The starting design is a 67-residue minibinder that lays two helices and the loop between them against a helical face of FliJ, a bacterial flagellar protein.

Target sequence: MATDYKALIRIRQWDLDEQRRQLGQLNAAYTRIEQEIAKLQADYEREQAALAETDFIAAGTFGNYTEGMIKRRNSLQQALKSLDQQIAEKTEEVREAFQEVKKFELAQEELEAAEDARLQRLENIELDDIAVDAHSRRQKAGD

Starting design: MEIKKYDREFLQSLIEGMREAGNFPTFPNGNEAAARVMARRLAKRELPDEDEDEAAEAVFELIEEVA

The two are predicted to dock like this:
């Protein structure tokens, strides 16, 4: 019977840390794609505003630019949907690892509480024995 | 809004992992907006039955506590 869960807690904590690291990589990828979409939109709005400031129309060139921007944005949005699913799945794996750590931590706390209670009882017994011995010595000395 | 104890502990673990992975820029110098976006994402995922605005604010407060 295991009397100490500390080694198991350490192993499960390493697994939790690894799962959280992998989730962090997915979160970083998501943020990078969000930033790329925002940049793409800002660049498009800048080009559109620049065209509106002139009476000159380059419709064919801007139409090709718009088509390319739309295709790129759609591709990035599909990547975000894929990452959303991957993040959801990894988060559940992190949750499972987290639950394993908590399970063994609670078991360890119960063991430590039981040991503390046992030691307190032994200390109380020892203190009672000391008092009995002191009483016996006083009675003998009195005679 | 009060987050239930289990959800709070799990969210704190996620936030700690995100901090260690560098997913949150350091407070307070200009990264509050990124933290609020992440707080809303976490709230939608982990507290889906709660009001979105209230849940997002509660998770943002947790991010501040972990920092």
């Amino acid at each position: 019977m295991a009397t100490d869960y500390k080694a198991l807690i350490r192993i499960r904590q390493w697994d939790l840390d690894e799962q959280r690291r992998q989730l962090g990589q997915l979160n970083a990828a998501y943020t990078r794609i969000e930033q790329e979409i925002a940049k793409l939109q800002a660049d498009y709005e800048r080009e559109q505003a620049a065209l509106a400031e002139t009476d000159f129309i380059a419709a064919g060139t801007f139409g090709n630019y718009t088509e390319g921007m739309i295709k790129r944005r759609n591709s990035l949005q599909q990547a975000l949907k894929s990452l959303d699913q991957q993040i959801a799945e990894k988060t559940e794996e992190v949750r499972e690892a987290f639950q394993e750590v908590k399970k063994f931590e609670l078991a360890q706390e119960e063991l430590e509480a039981a040991e503390d209670a046992r030691l307190q009882r032994l200390e109380n017994i020892e203190l009672d024995d000391i008092a009995v011995d002191a009483h016996s010595r006083r009675q003998k000395a009195g005679d | 809004m009060e987050i239930k104890k289990y959800d709070r502990e799990f969210l704190q673990s996620l936030i700690e992992g995100m901090r260690e992975a560098g997913n949150f820029p350091t407070f307070p110098n200009g990264n509050e907006a990124a933290a609020r976006v992440m707080a809303r994402r976490l709230a939608k995922r982990e507290l889906p039955d709660e009001d979105e605005d209230e849940a997002a604010e509660a998770v943002f407060e947790l991010i501040e506590e972990v920092a």

On the binder's first helix, Y6, F10, S13 and L14 cover a patch around target V94 and F98, while E9, E16 and E20 pair with target K102 and R20. Loop residue N23 meets target G24. On the second helix, R41, R45 and E46 form salt bridges with target E34, D84 and R95.

All structures and binding effects here are computed, and experiments would be needed to confirm them. Each step alters the template, the best design so far. Substitutions are always in the binder.

Problem 1. E9 pairs with target K102, and F10 nestles among target T91, V94, R95 and F98. If you try E9V with F10Q, what binding prediction do you anticipate?

Solution. A steep decline, with no reliable placement on the target. Losing a charge pair and a large hydrophobic ring together probably costs too much. The starting design remains the template.

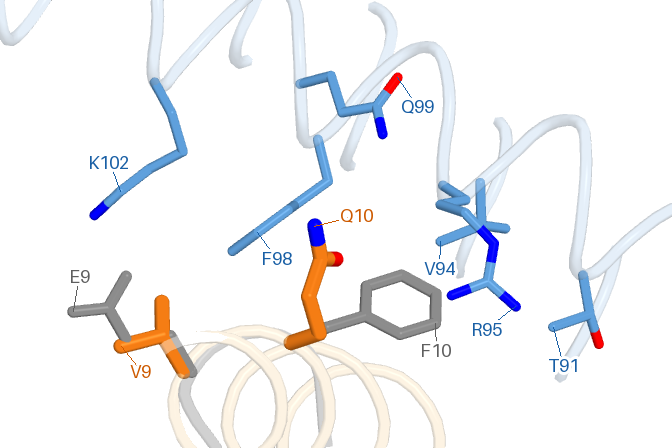
F10Q and E9V are overlaid on the template's pose near target V94, F98 and K102, with old side chains gray, new ones orange and target residues blue. Here and below, any dashes link polar atoms that lie close in one sampled model; some don't hold up in repeat predictions, and the text doesn't count them.

Problem 2. Judge E9D with F10E, at the same contacts with target K102 and the V94 patch: does predicted binding drop?

Solution. Yes, sharply, and the pose is uncertain. Aspartate keeps the charge but has less reach, while glutamate likely suits the hydrophobic patch poorly.

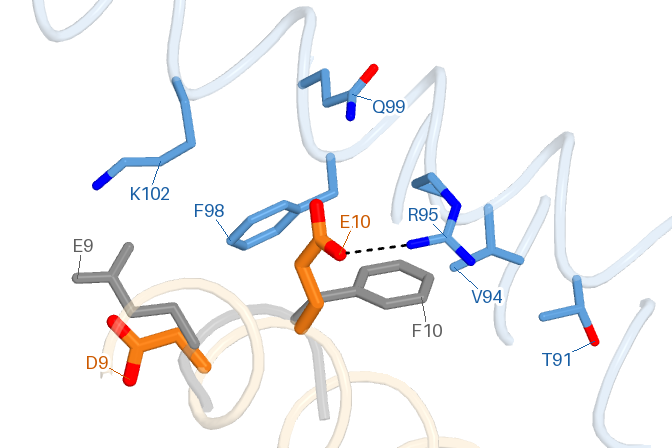
F10E and E9D are shown with target V94, R95, F98 and K102.

Problem 3. M18 grazes target N27, and E46 pairs with target R95. Is my colleague right that M18I with E46M is predicted to bind more poorly than the template?

Solution. Yes, much more poorly, with no dependable pose. Methionine offers the arginine no strong polar partner, though the branched isoleucine may share the blame.

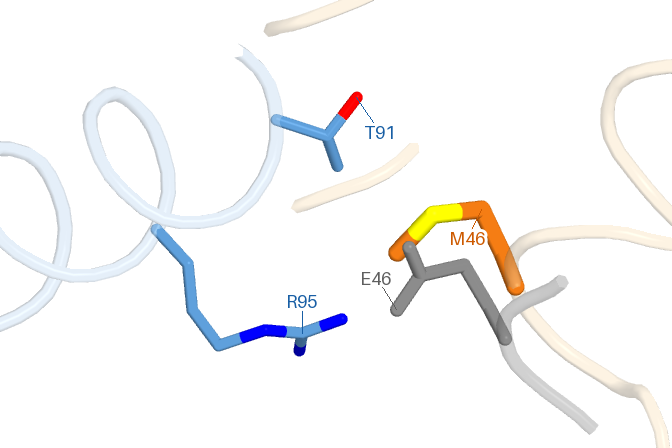
E46M is shown with target T91 and R95.

Problem 4. F10 sits in the V94 patch, and N23 rests against target G24, hydrogen-bonding to its backbone. Does F10P with N23F compromise predicted recognition?

Solution. Yes, severely, leaving the placement unresolved. Proline removes the ring and may distort the helix, and phenylalanine may crowd the loop.

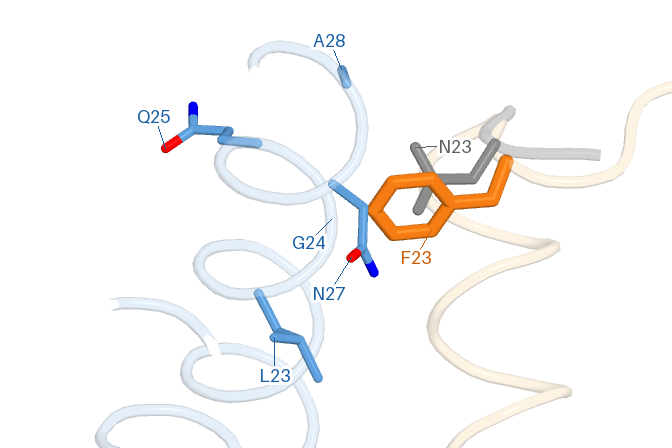
N23F is overlaid on the template's pose near target G24, N27 and A28.

Problem 5. R41 lies against target Y30 and pairs with target E34, while R45 pairs with target D84. What prediction do you expect for R41V with R45W?

Solution. A large decline, without a trustworthy pose. Neither replacement is charged, which plausibly leaves both target acids unpartnered.

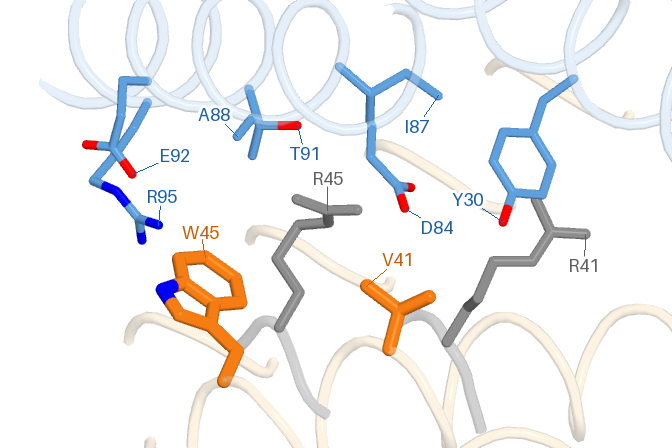
R45W and R41V are overlaid on the template's pose near target Y30, D84 and I87.

Problem 6. Judge F10Y with R45T, which alter the contacts with the target's V94 patch and D84: does modelled binding fall?

Solution. Yes, a long way, and no clear pose emerges. Tyrosine keeps the ring, but its hydroxyl may fit badly, or the lost salt bridge may account for everything.

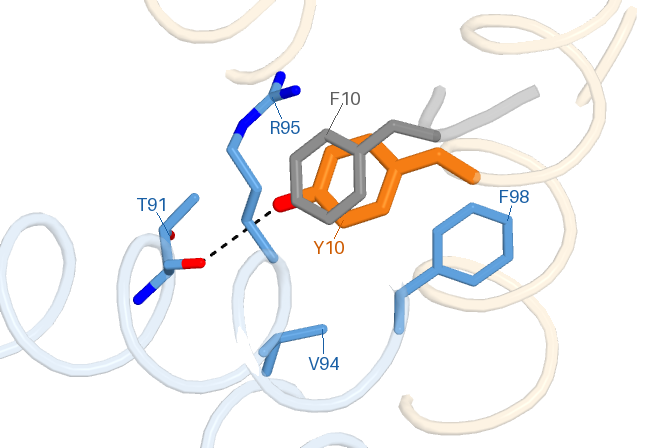
F10Y is shown with target T91, V94, R95 and F98.

Problem 7. M18 brushes target N27, and R45 pairs with target D84. My colleague expects weaker predicted binding from M18G with R45D. Do you agree?

Solution. Your colleague is right, by a wide margin. G18 only skims target G24, and D45 skims target I87. Binder R41 takes over target D84, while binder E16 loses its bridge to target R20. Placing an acid near D84 probably brings repulsion, and glycine may loosen the helix.

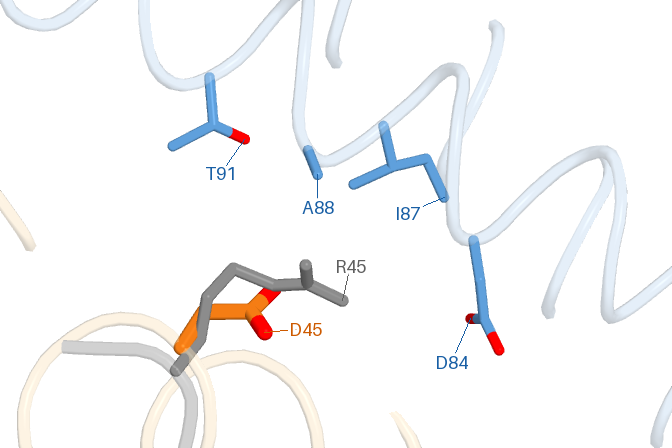
R45D is shown with target D84, I87, A88 and T91.

Problem 8. F10 covers target V94 and its neighbors, and R45 bridges to target D84. Does F10G with R45M compromise computed recognition?

Solution. Yes, heavily, and the binder finds no convincing position. Glycine presumably leaves the patch bare, while methionine is long but uncharged.

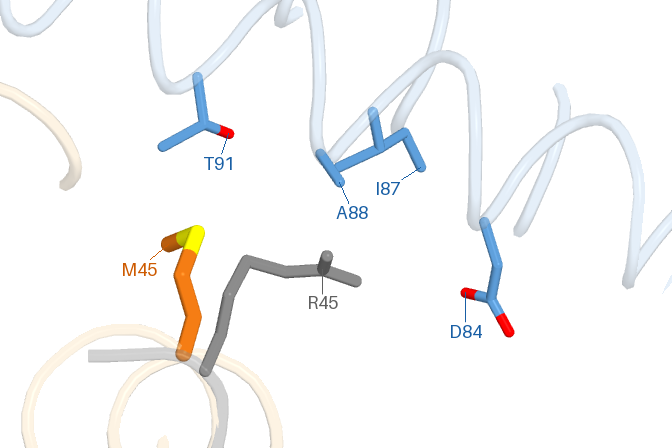
R45M is overlaid on the template's pose near target D84, I87 and A88.

Problem 9. M18 lightly meets target N27, and N23 hydrogen-bonds to target G24. If you try M18T with N23A, what is the likely prediction?

Solution. A decline, plain but not drastic. T18 now rests against target G24, and A23 against target A28. The loop's hydrogen bond is gone, and alanine may offer too little surface in exchange, though threonine could also be responsible.

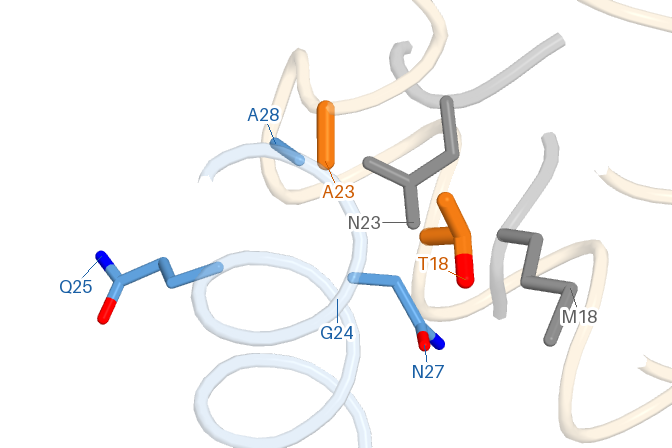
N23A and M18T are shown with target G24, N27 and A28.

Problem 10. Binder E20 pairs with target R20, and R41 contacts target Y30 and E34. Judge E20F with R41I: does predicted binding drop?

Solution. Yes, steeply, with the pose in doubt. Each helix gives up a salt bridge, and hydrophobic bulk apparently does not compensate.

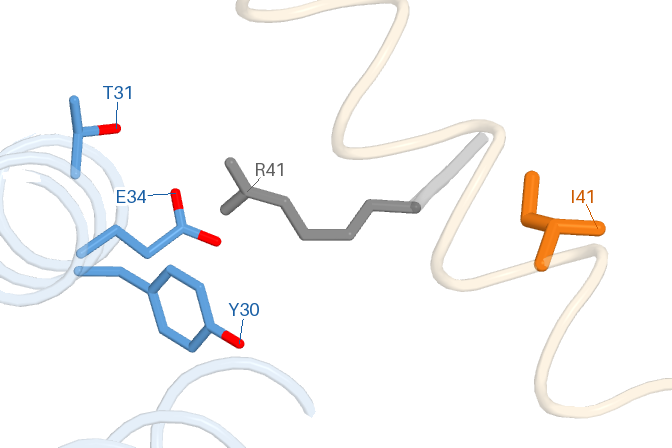
R41I is overlaid on the template's pose near target Y30, T31 and E34.

Problem 11. L14 leans on target V94, and A21 just reaches target G24. Is L14S with A21R predicted to bind more poorly, as my colleague thinks?

Solution. Yes, far more poorly, and no firm placement results. Serine sheds hydrophobic surface, while arginine may be cramped against G24 and repelled by the target's nearby arginines.

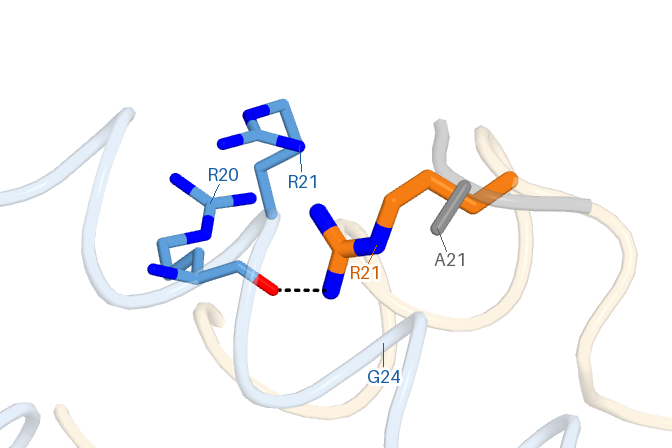
A21R is shown with target R20, R21 and G24.

Problem 12. N23 bonds to the backbone of target G24, and R45 pairs with target D84. Does N23K with R45K compromise modelled recognition?

Solution. Yes, badly, and the pose is unreliable. Keeping a positive charge at 45 is not enough in this pair. Arginine's broad tip may matter, or a long lysine may not fit the loop.

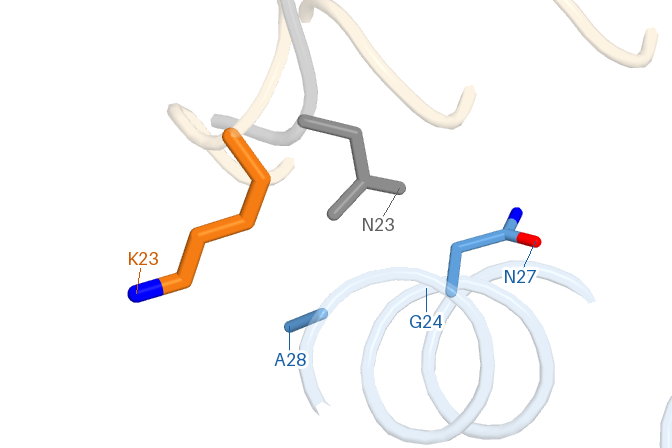
N23K is overlaid on the template's pose near target G24, N27 and A28.

Problem 13. F10 occupies the V94 patch, and E16 pairs with target R20. What prediction would you anticipate for F10V with E16W?

Solution. A major decline, with no settled pose. Valine is hydrophobic but probably too small to replace the ring, and tryptophan's share cannot be separated out.

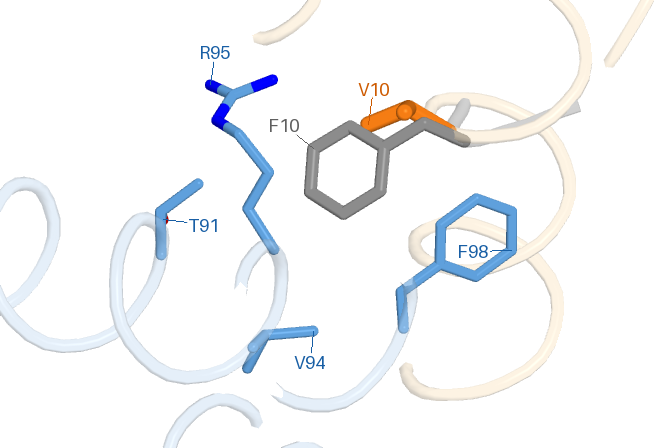
F10V is overlaid on the template's pose near target T91, V94, R95 and F98.

Problem 14. R41 engages target Y30 and E34, and R45 engages target D84. Judge R41Q with R45A: does computed binding drop?

Solution. Yes, greatly, and the placement is again doubtful. Glutamine can still hydrogen-bond, but the second helix likely needs positive charge facing these acids.

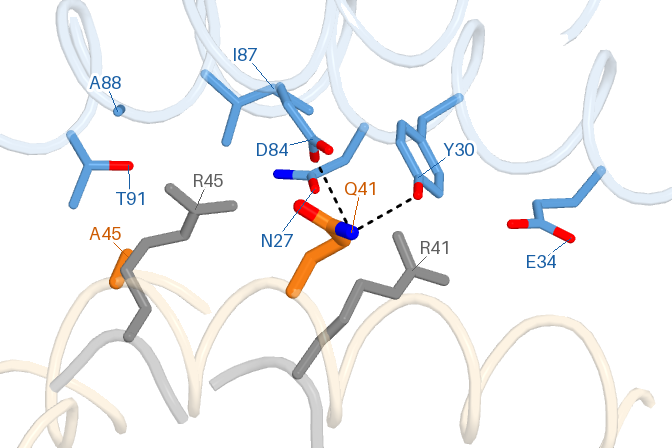
R41Q and R45A are shown with target Y30, E34, D84 and I87.

Problem 15. S13 hydrogen-bonds to target R20 and touches target F98, while binder A34 has no lasting target contact. Is my colleague right that S13V with A34N is predicted to bind more poorly?

Solution. No, it is predicted to bind more strongly, and it becomes the template. V13 fits against target L16, R20 and F98, while N34 still makes no steady contact. Binder E9, E16 and M18 gain packing with target F98, R20 and N27 respectively, though N23 eases away from target G24. Hydrophobic contact at 13 may be worth more than serine's hydrogen bonds, but neither substitution is tested alone.

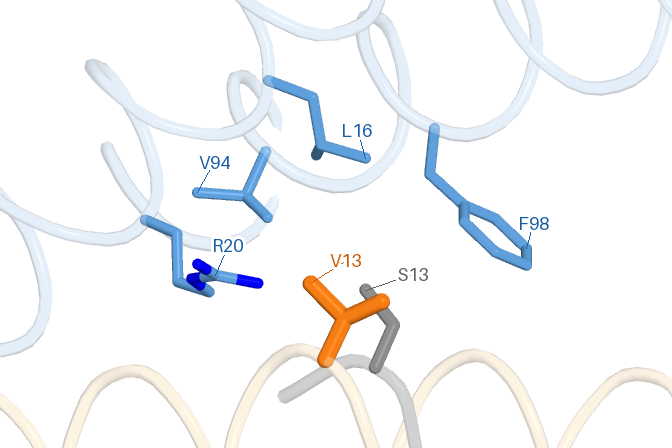
S13V is shown with target L16, R20, V94 and F98.

Problem 16. F10 lies in the V94 patch, and A21 now rests against target G24. Does F10N with A21G compromise predicted recognition?

Solution. Yes, profoundly, with no credible pose, so the template stands. Small, polar asparagine seems a poor cover for the patch, and glycine removes alanine's methyl contact.

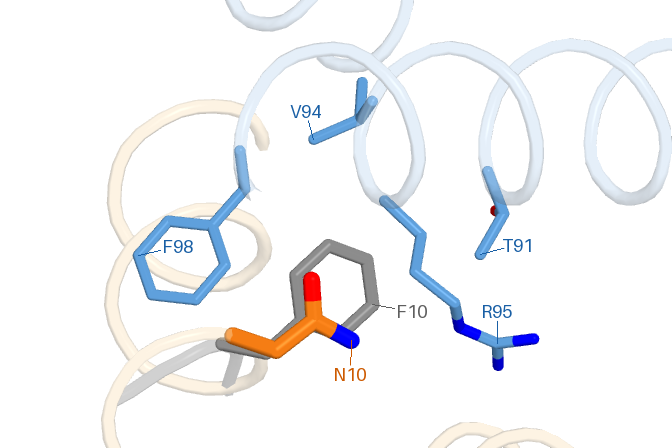
F10N is shown with target T91, V94, R95 and F98.

Problem 17. E16 lies along target R20, and N23 now only brushes target G24, N27, A28 and T31. If you try E16Y with N23V, what prediction do you anticipate?

Solution. An improvement, and both substitutions join the template. Y16 lies against target R20, and V23 settles onto target N27 and A28. Aromatic rings often stack well with arginine, and valine may offer more surface than alanine without the length of lysine or phenylalanine. Either could supply the gain.

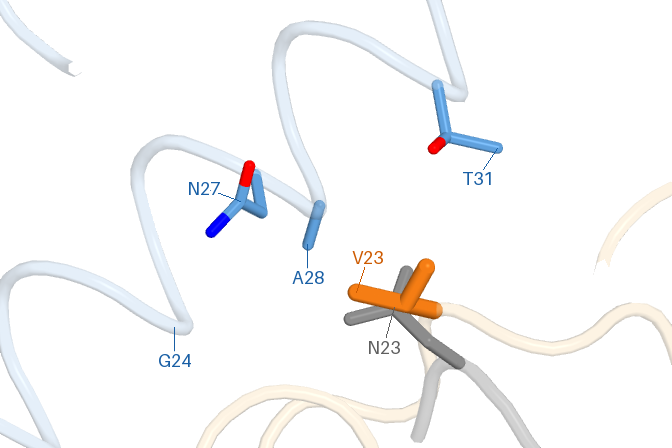
N23V is shown with target G24, N27, A28 and T31.

Problem 18. M18 now presses against target N27, and E46 pairs with target R95. Judge M18A with E46N: does predicted binding drop?

Solution. No, it climbs, and this variant becomes the template. A18 has no persistent target contact, and N46 hydrogen-bonds to target R95. On the binder's second helix, N34 and R41 gain hydrogen bonds to target Q35 and T31, and M38 meets target N27. Alanine may make room for that helix while supporting its own better than glycine or threonine would. Asparagine, unlike methionine, keeps a polar link to R95.

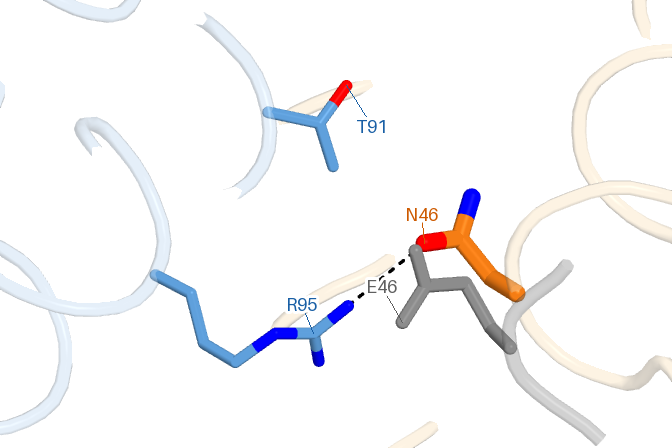
E46N is shown with target T91 and R95.

Problem 19. F10 still covers the V94 patch, and binder E20 pairs with target R20. Is F10A with E20I predicted to bind more poorly, as my colleague suspects?

Solution. Yes, dramatically so, and the pose cannot be trusted. The earlier gains apparently cannot offset losing both the ring and this salt bridge.

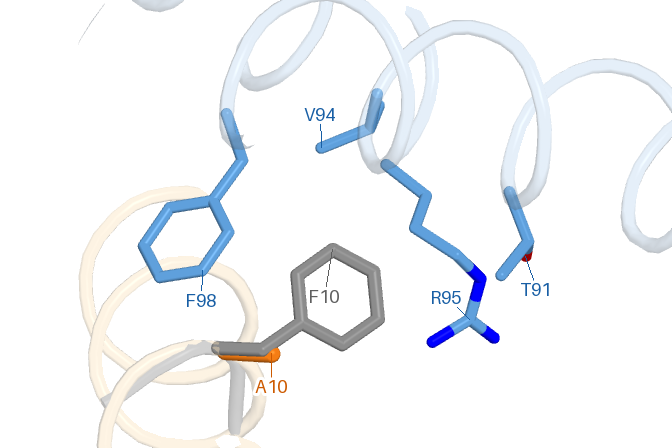
F10A is overlaid on the template's pose near target T91, V94, R95 and F98.

The best design is the template from step 18, carrying S13V, E16Y, M18A, N23V, A34N and E46N. It is predicted to bind far better than the start, with a confidently modelled interface.

Final design: MEIKKYDREFLQVLIYGAREAGVFPTFPNGNEANARVMARRLAKRNLPDEDEDEAAEAVFELIEEVA

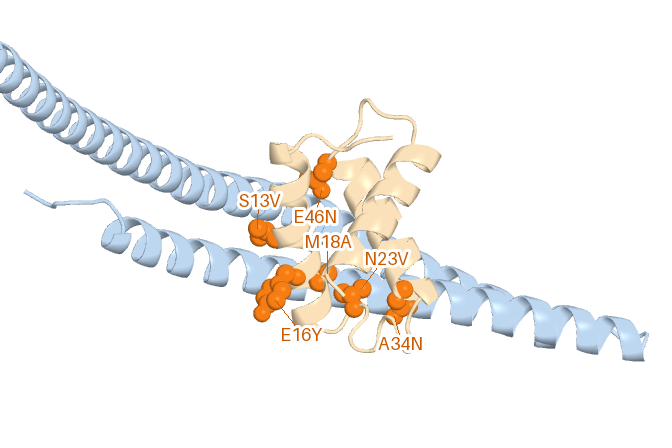
The final complex shows the target in pale blue and the binder in pale orange, with side chains that differ from the start as orange spheres.

Because substitutions come in pairs, the lessons for single positions are inferences. On the binder's first helix, the predictions favor F10 against target T91, V94, R95 and F98, flanked by Y6 and a compact hydrophobic V13. They favor Y16 and acidic E20 at target R20, acidic E9 at target K102, and small alanines at 18 and 21. In the loop, V23 suits target N27 and A28.

On the second helix, they favor R41 at target Y30, T31 and E34, and R45 at target D84, I87, A88 and T91. Polar N34 and N46 meet target Q35 and R95, and M38 covers target N27. The predictions argue against replacing F10, giving up E20 or either interface arginine, placing an acid opposite target D84, and crowding target G24 with long side chains.